Scientist: The target is an archaeal PUA domain-containing protein.

Target sequence: MAQFNLRRRHPVNKREARTLNAALAEAHGLEFSYRPGEVELAQSPTGQALLRDGRVIAFERGDRWHLAVRGLLELAPPGGWVQVDMGAVPFLRNGANVMAAGINDVAEAVTKGDLVWVREENHQRPLAVGEASMDGAEMVAAARGMAVKTLHHIGDTVWDFGGDD

Starting minibinder: MSAEQLKALKAAKTKEEFLAVIEEFEVDPEDVHPAEGSFADKAKKQGVDFNEGYIVLVLDEDGEYLYAPSFFNKDGESVPFPF

Backbone model:
């Protein structure tokens, strides 16, 4: 059974719930109300992970929290997204970084350095989470260059964690 | 795939040379896709005069996956499009 390397996996307590809900609210501009006992926290080599029902729904990288692709399927934030042409989808499923050439729309106020989620153009389904390498206006205008460095994508080990049951 | 593969793709001056690179490096056909939609639209907005284009999944020197467009005119000659 494949396993994303998690340590110290434990049910979230009341203090931890307040802290993670606040961090996710800051990241996404939404209210989050995960309750003690509903979710678990764990440590990965790259940061913390939040789990619900054995699946990773959010993660922490560099002291910043963000919903994972599975979490984005449950709750799509209104901002912080980058939208790609369907032609990019096969490449993103392989973990490719998002190149500006394939971007057709970006949420307002996206700036270089932001954590962003990547969605496809037809149904706005989440495909990946990454770090912006350009401002949003540049992403839409540019015909070349890397726009988002992919940190996590649909089909990776984070996505697959717990999936063999 | 490698930096050598990416360099060879960028050096191809014709569609025939491009296809020869694909064959030489045994690039998976599923890693080659027509350059349509936003890829074509953005190239046209920059004044690129092309008949067809392709996107190829490649690895850079740092081991990061990226996708590189290649465009060709009606005569099968590569049209410059900086990556």
């Amino acid at each position: 059974m494949a396993q994303f390397n998690l340590r110290r996996r434990h049910p979230v307590n009341k203090r931890e719930a307040r802290t993670l809900n606040a961090a996710l609210a800051e990241a996404h501009g939404l209210e989050f109300s995960y309750r003690p006992g509903e979710v678990e926290l764990a440590q990965s080599p790259t940061g913390q992970a939040l789990l619900r029902d054995g699946r990773v729904i959010a993660f922490e990288r560099g002291d910043r929290w963000h919903l994972a692709v599975r979490g984005l399927l449950e709750l799509a934030p209104p901002g912080g997204w980058v939208q790609v042409d369907m032609g990019a989808v096969p490449f993103l499923r392989n973990g490719a970084n998002v190149m500006a050439a394939g971007i057709n729309d970006v949420a307002e106020a996206v700036t270089k350095g932001d954590l962003v989620w990547v969605r496809e153009e037809n149904h706005q389904r989440p495909l990946a989470v990454g770090e912006a390498s350009m401002d949003g206006a540049e992403m839409v205008a540019a015909a070349r260059g890397m726009a988002v460095k992919t940190l996590h994508h649909i089909g990776d080990t984070v996505w697959d964690f717990g999936g063999d049951d | 795939m490698s930096a050598e593969q990416l360099k060879a793709l960028k050096a191809a001056k014709t569609k025939e040379e491009f296809l020869a690179v694909i064959e030489e490096f045994e690039v998976d056909p599923e890693d080659v896709h027509p350059a349509e939609g936003s890829f074509a639209d953005k190239a046209k907005k920059q004044g690129v005069d092309f008949n067809e284009g392709y996107i190829v999944l490649v690895l850079d020197e740092d081991g990061e996956y990226l996708y590189a467009p290649s465009f060709f005119n009606k005569d099968g000659e590569s049209v410059p499009f900086p990556f």

No binding measurements enter into this; every structure and outcome is computed.

Is S38H/E64Q predicted to strengthen or weaken binding?

Colleague: To weaken it. Binder Ser38, in helix 3, lies against target Asp85 and Gly102, while binder Glu64, on strand 3, hydrogen-bonds to target Asn97. The variant has no reliable pose. Histidine may crowd serine's spot, but either substitution could be responsible. The starting design remains the reference.

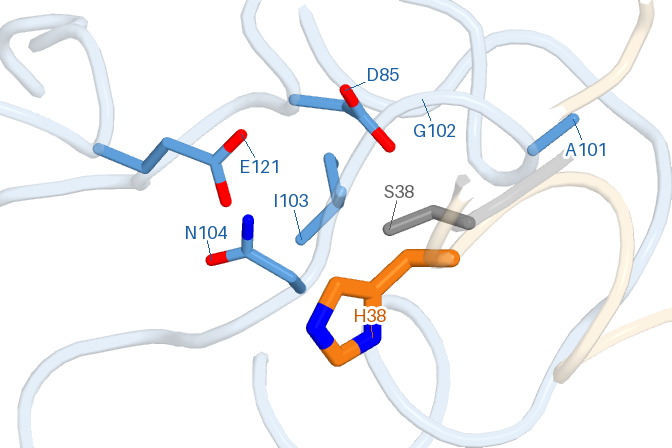
S38H near target Asp85, Gly102 and Asn104, with the old side chain gray, the new one orange and target residues blue. These views use one predicted model apiece and draw its polar contacts as dashes; a bond that most other predictions lack is treated as absent in the text.

Scientist: With K42D/L57G/Y65R, does the modelled binder become less sticky?

Colleague: Yes, less sticky, with no dependable pose. Binder Lys42, in helix 3, hydrogen-bonds to the target backbone at Ala100, Ile103, Met139, Val140 and Ala142. Short, negative aspartate is unlikely to replace it. However, the design also removes binder Leu57, which touches target Phe91, and Tyr65, which touches target Ala96, so the cause isn't isolated.

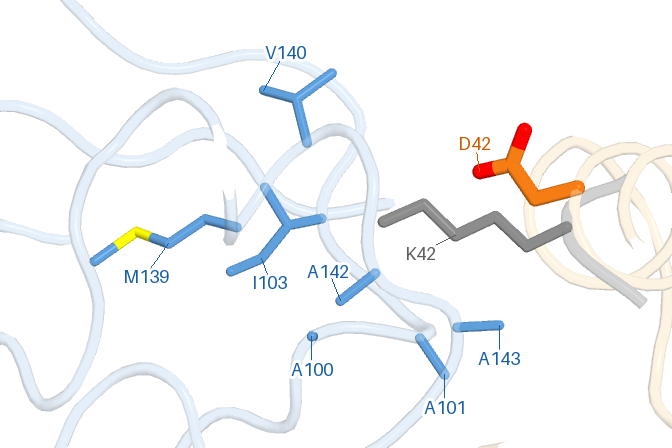
K42D, laid onto the reference pose, near target Ala100, Ile103, Met139, Val140 and Ala142.

Scientist: Good or bad for predicted binding: S78L?

Colleague: Good, and it becomes the reference. Neither serine nor leucine keeps steady target contact from this loop. Elsewhere, binder Ser38 gains a hydrogen bond to target Asn104, and binder Phe39 and Lys42 reach target Asp85 and Ala142, respectively. Any effect is presumably indirect.

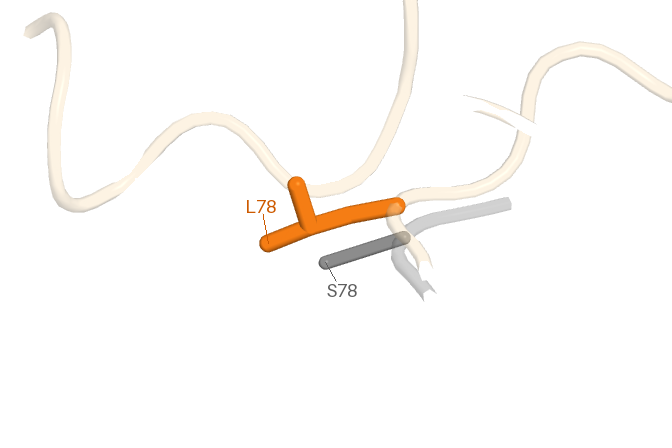
S78L, with no target residue close enough to draw.

Scientist: Would dropping L66K/Y67G from the panel mean missing a better binder?

Colleague: No, predicted binding declines sharply. On strand 3, binder Leu66 touches target Asn97 and Met99. Binder Tyr67 nestles among target Ala88, Phe91, Leu92, Ala96, Val98 and Met99, and hydrogen-bonds to the Met99 backbone. No convincing pose survives, perhaps because glycine leaves that hydrophobic patch unfilled.

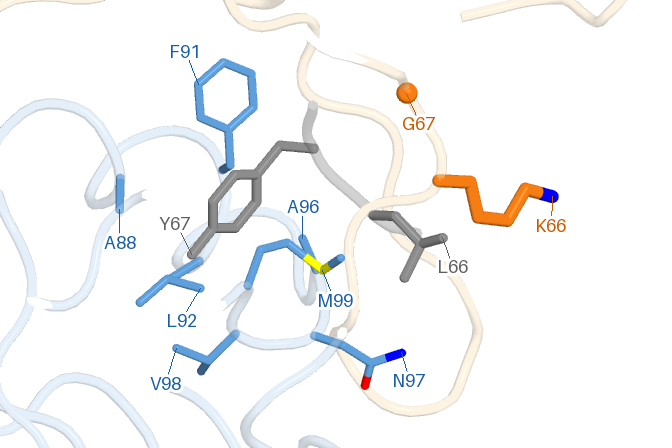
L66K/Y67G, laid onto the reference pose, near target Phe91, Asn97, Val98 and Met99.

Scientist: What does Y67S alone do to predicted affinity?

Colleague: Lowers it greatly, again without a trustworthy pose. So replacing Tyr67 is enough to do the damage. Serine keeps a hydroxyl, but probably lacks both the reach for the hydrogen bond and the bulk to cover the patch.

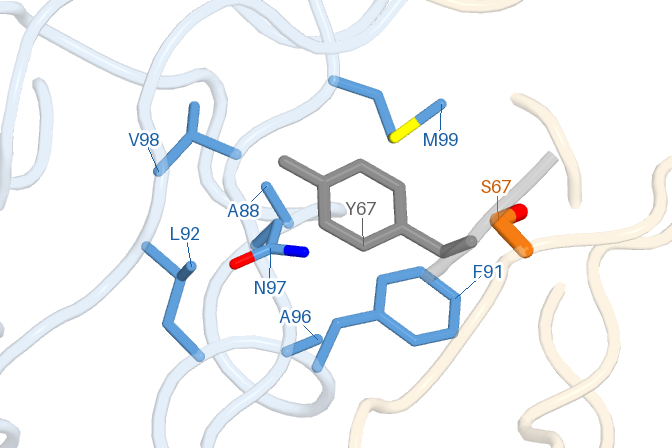
Y67S near target Phe91, Leu92, Val98 and Met99.

Scientist: True or false: F39K makes a weaker binder.

Colleague: True, it's predicted to be much weaker. Binder Phe39, in helix 3, rests on target Asp85, Gly87, Ala88, Ala101 and Gly102. Those glycines and alanines likely offer a shallow surface suited to a flat ring. Lysine yields no reliable pose, despite the nearby aspartate.

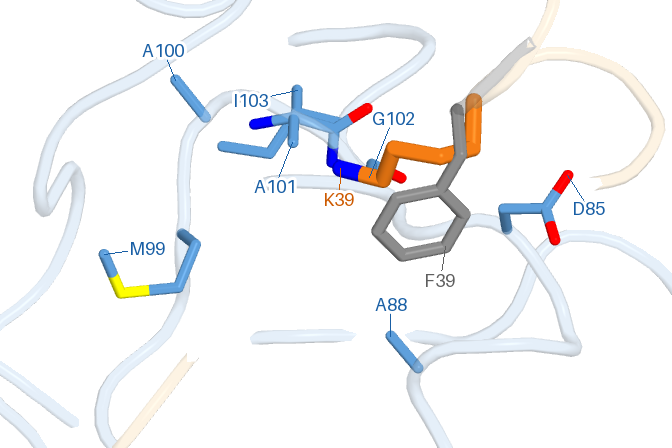
F39K, laid onto the reference pose, near target Asp85, Ala88, Ala101 and Gly102.

Scientist: Is V56M/L57R predicted to strengthen or weaken binding?

Colleague: To weaken it greatly. On strand 2, binder Val56 only grazes target Phe91, while Leu57 sits against it. The variant's pose is uncertain. A charge may suit that aromatic contact poorly, though methionine could also disturb the binder's own packing.

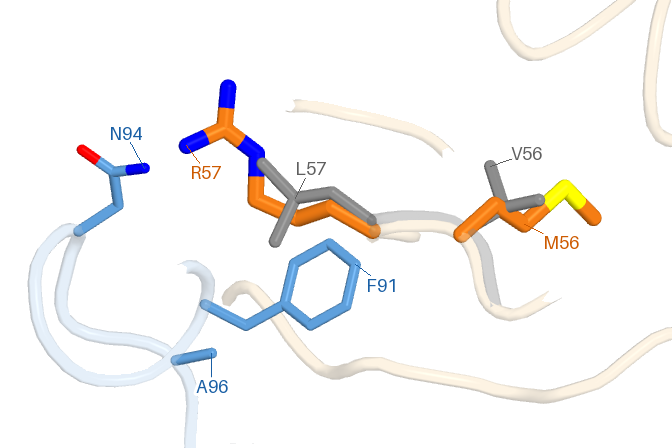
V56M/L57R near target Phe91, Asn94 and Ala96.

Scientist: And with A11E/Y65Q, is the binder less sticky?

Colleague: No, it's predicted to be stickier, and both substitutions join the reference. Position 11, in helix 1, has no lasting target contact either way. Binder Gln65, like the tyrosine, touches target Ala96 and pairs backbone to backbone with target Asn97. The ring seems dispensable, but these contacts don't explain the gain.

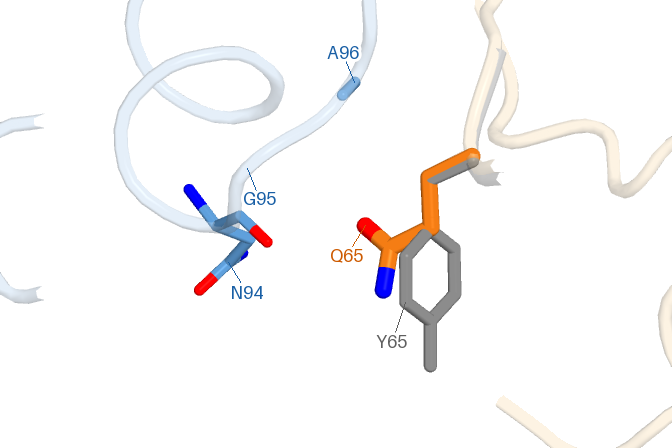
Y65Q near target Asn94, Gly95 and Ala96.

Scientist: Good or bad for binding: F39W?

Colleague: Bad, by prediction. Tryptophan keeps target Ala101 and Gly102 and adds a backbone hydrogen bond to Ala101, but loses Asp85, Gly87 and Ala88. The pose shifts, bringing binder Leu57 and Leu59 to target Asn94 and breaking a salt bridge between binder Glu64 and target Lys149. The larger ring apparently fits less well.

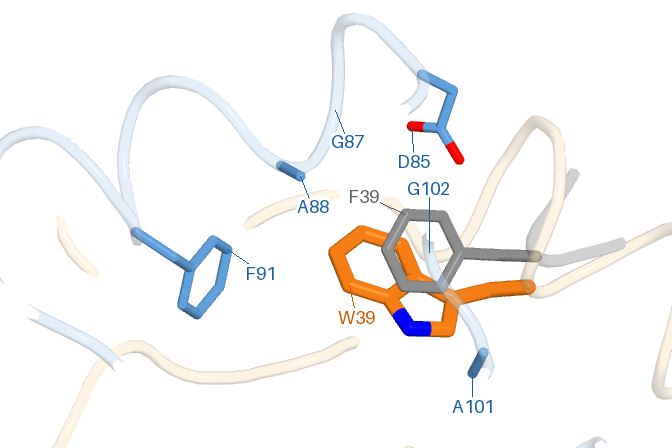
F39W near target Gly87, Ala88, Ala101 and Gly102.

Scientist: Would leaving out L57Y/F81H mean missing a better binder?

Colleague: No, expected binding falls steeply. Binder Tyr57 keeps target Phe91, adds Ala96 and hydrogen-bonds to Asn94. But loop residue 81 loses its faint touch on target Ala143, and binder Phe39 loses target Asp85 and Gly87. The local gains may come at the expense of fit elsewhere, though neither substitution can be singled out.

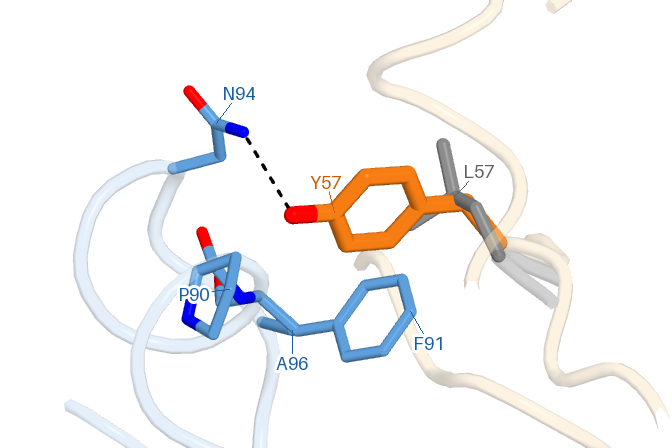
L57Y near target Phe91, Asn94 and Ala96.

Scientist: What does Q65L/L66A do to affinity?

Colleague: Raises it in the prediction, making this the reference. Binder Leu65 keeps the backbone pairing with target Asn97 and the contact with Ala96, a plausible partner for a nonpolar side chain. Binder Ala66 gives up target Asn97 but retains Met99, and binder Phe81 settles onto target Ala143. This design alone can't divide the credit.

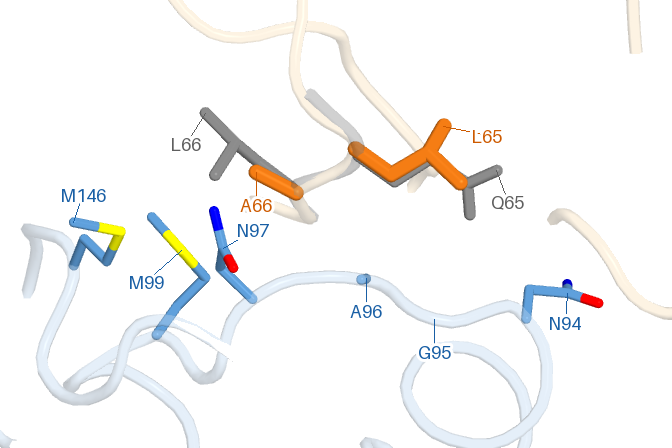
Q65L/L66A near target Ala96, Asn97 and Met99.

Scientist: True or false: L65V/Y67W weakens binding.

Colleague: True, modelled binding is far weaker. Binder Val65 preserves leucine's contacts, whereas Trp67 loses target Leu92, Ala96 and the hydrogen bond to the Met99 backbone. That points toward the tryptophan, which lacks tyrosine's hydroxyl, although valine may contribute.

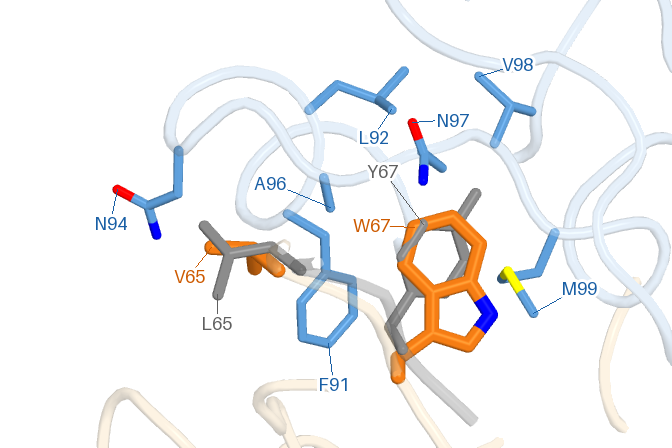
L65V/Y67W near target Phe91, Leu92, Ala96 and Met99.

Scientist: Is F39M/F81L predicted to strengthen or weaken binding?

Colleague: To weaken it considerably. Binder Met39 makes backbone hydrogen bonds with target Asp85 and Ala101, but no longer covers Gly87, Ala88 or Gly102. Binder Leu81 loses phenylalanine's contacts with target Ala143 and Arg144. Hydrophobicity alone seems insufficient, and either missing ring could matter.

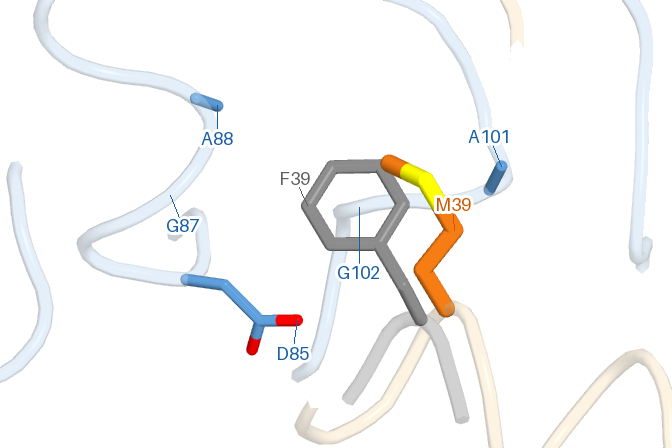
F39M near target Asp85, Gly87, Ala88, Ala101 and Gly102.

Scientist: With H33R/E64N/P82N, does the binder become less sticky?

Colleague: No, stickier in the model, so all three enter the reference. On strand 1, binder Arg33 meets target Pro90 and Phe91, as histidine does. Binder Asn64 gives up glutamate's hydrogen bond to target Asn97 and salt bridge to Lys149. Loop residue 82 just brushes target Arg144 either way. The contacts leave the improvement unexplained.

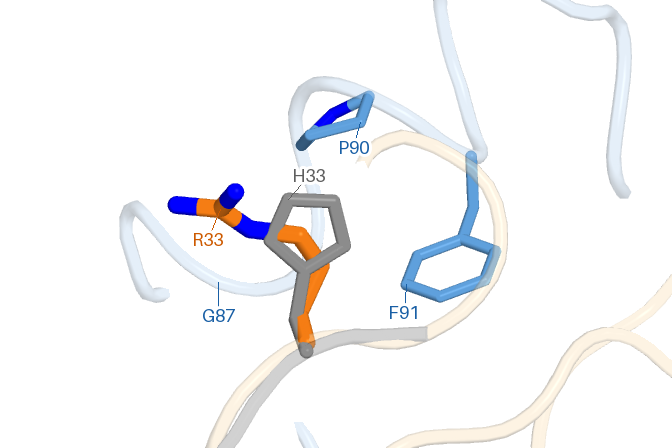
H33R near target Gly87, Pro90 and Phe91.

Scientist: Good or bad for binding: A66L?

Colleague: Bad, the prediction says. Restoring leucine keeps target Met99 and regains Asn97, and binder Ser38 adds a hydrogen bond to target Asp85. Alanine still does better despite touching less, which suggests L66A contributes to the earlier gain.

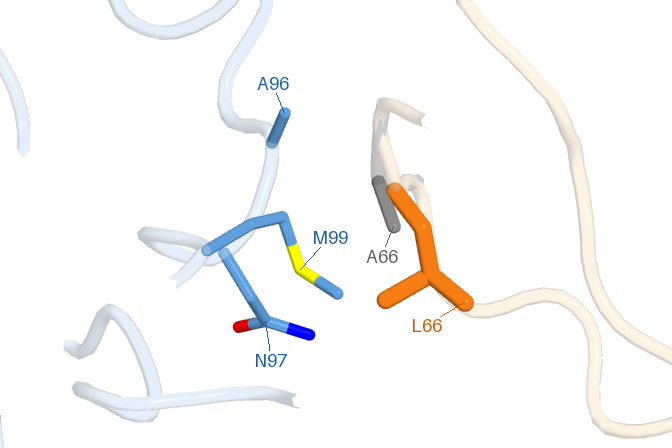
A66L near target Ala96, Asn97 and Met99.

Scientist: Which design is best overall?

Colleague: The H33R/E64N/P82N reference, carrying A11E/H33R/E64N/Y65L/L66A/S78L/P82N relative to the start. It's predicted to bind far better than the starting design, with a confidently modelled interface.

Final sequence: MSAEQLKALKEAKTKEEFLAVIEEFEVDPEDVRPAEGSFADKAKKQGVDFNEGYIVLVLDEDGNLAYAPSFFNKDGELVPFNF

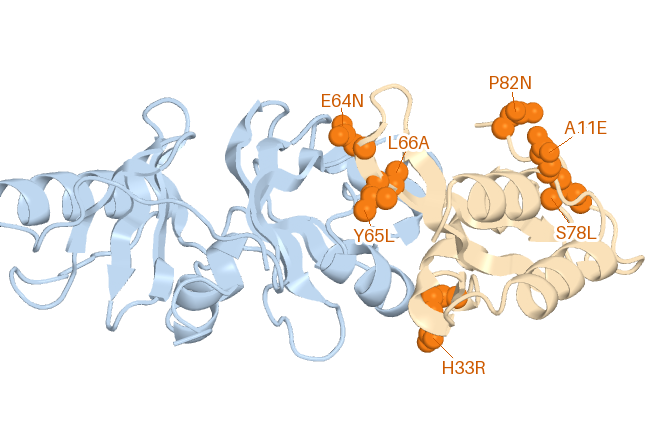
The final complex, with the target pale blue, the binder pale orange and side chains that differ from the start as orange spheres.

Scientist: So what does this target want from a binder?

Colleague: The predictions most clearly favor binder Tyr67, filling the patch around target Phe91 and Val98 while bonding to the Met99 backbone, and binder Phe39, covering the target's glycines and alanines. They also favor alanine over leucine at 66. Binder position 65 pairs with target Asn97 through its backbone and accepts several side chains.

Combined substitutions give less certain support for keeping binder Lys42 against the target backbone, a small Ser38 near target Asp85, hydrophobic Leu57 on target Phe91 and aromatic Phe81 on target Ala143.

The predictions argue against shrinking Tyr67, putting a charge at 39, or swapping either ring for tryptophan. They also caution against chasing extra contacts at the expense of those two rings' fit.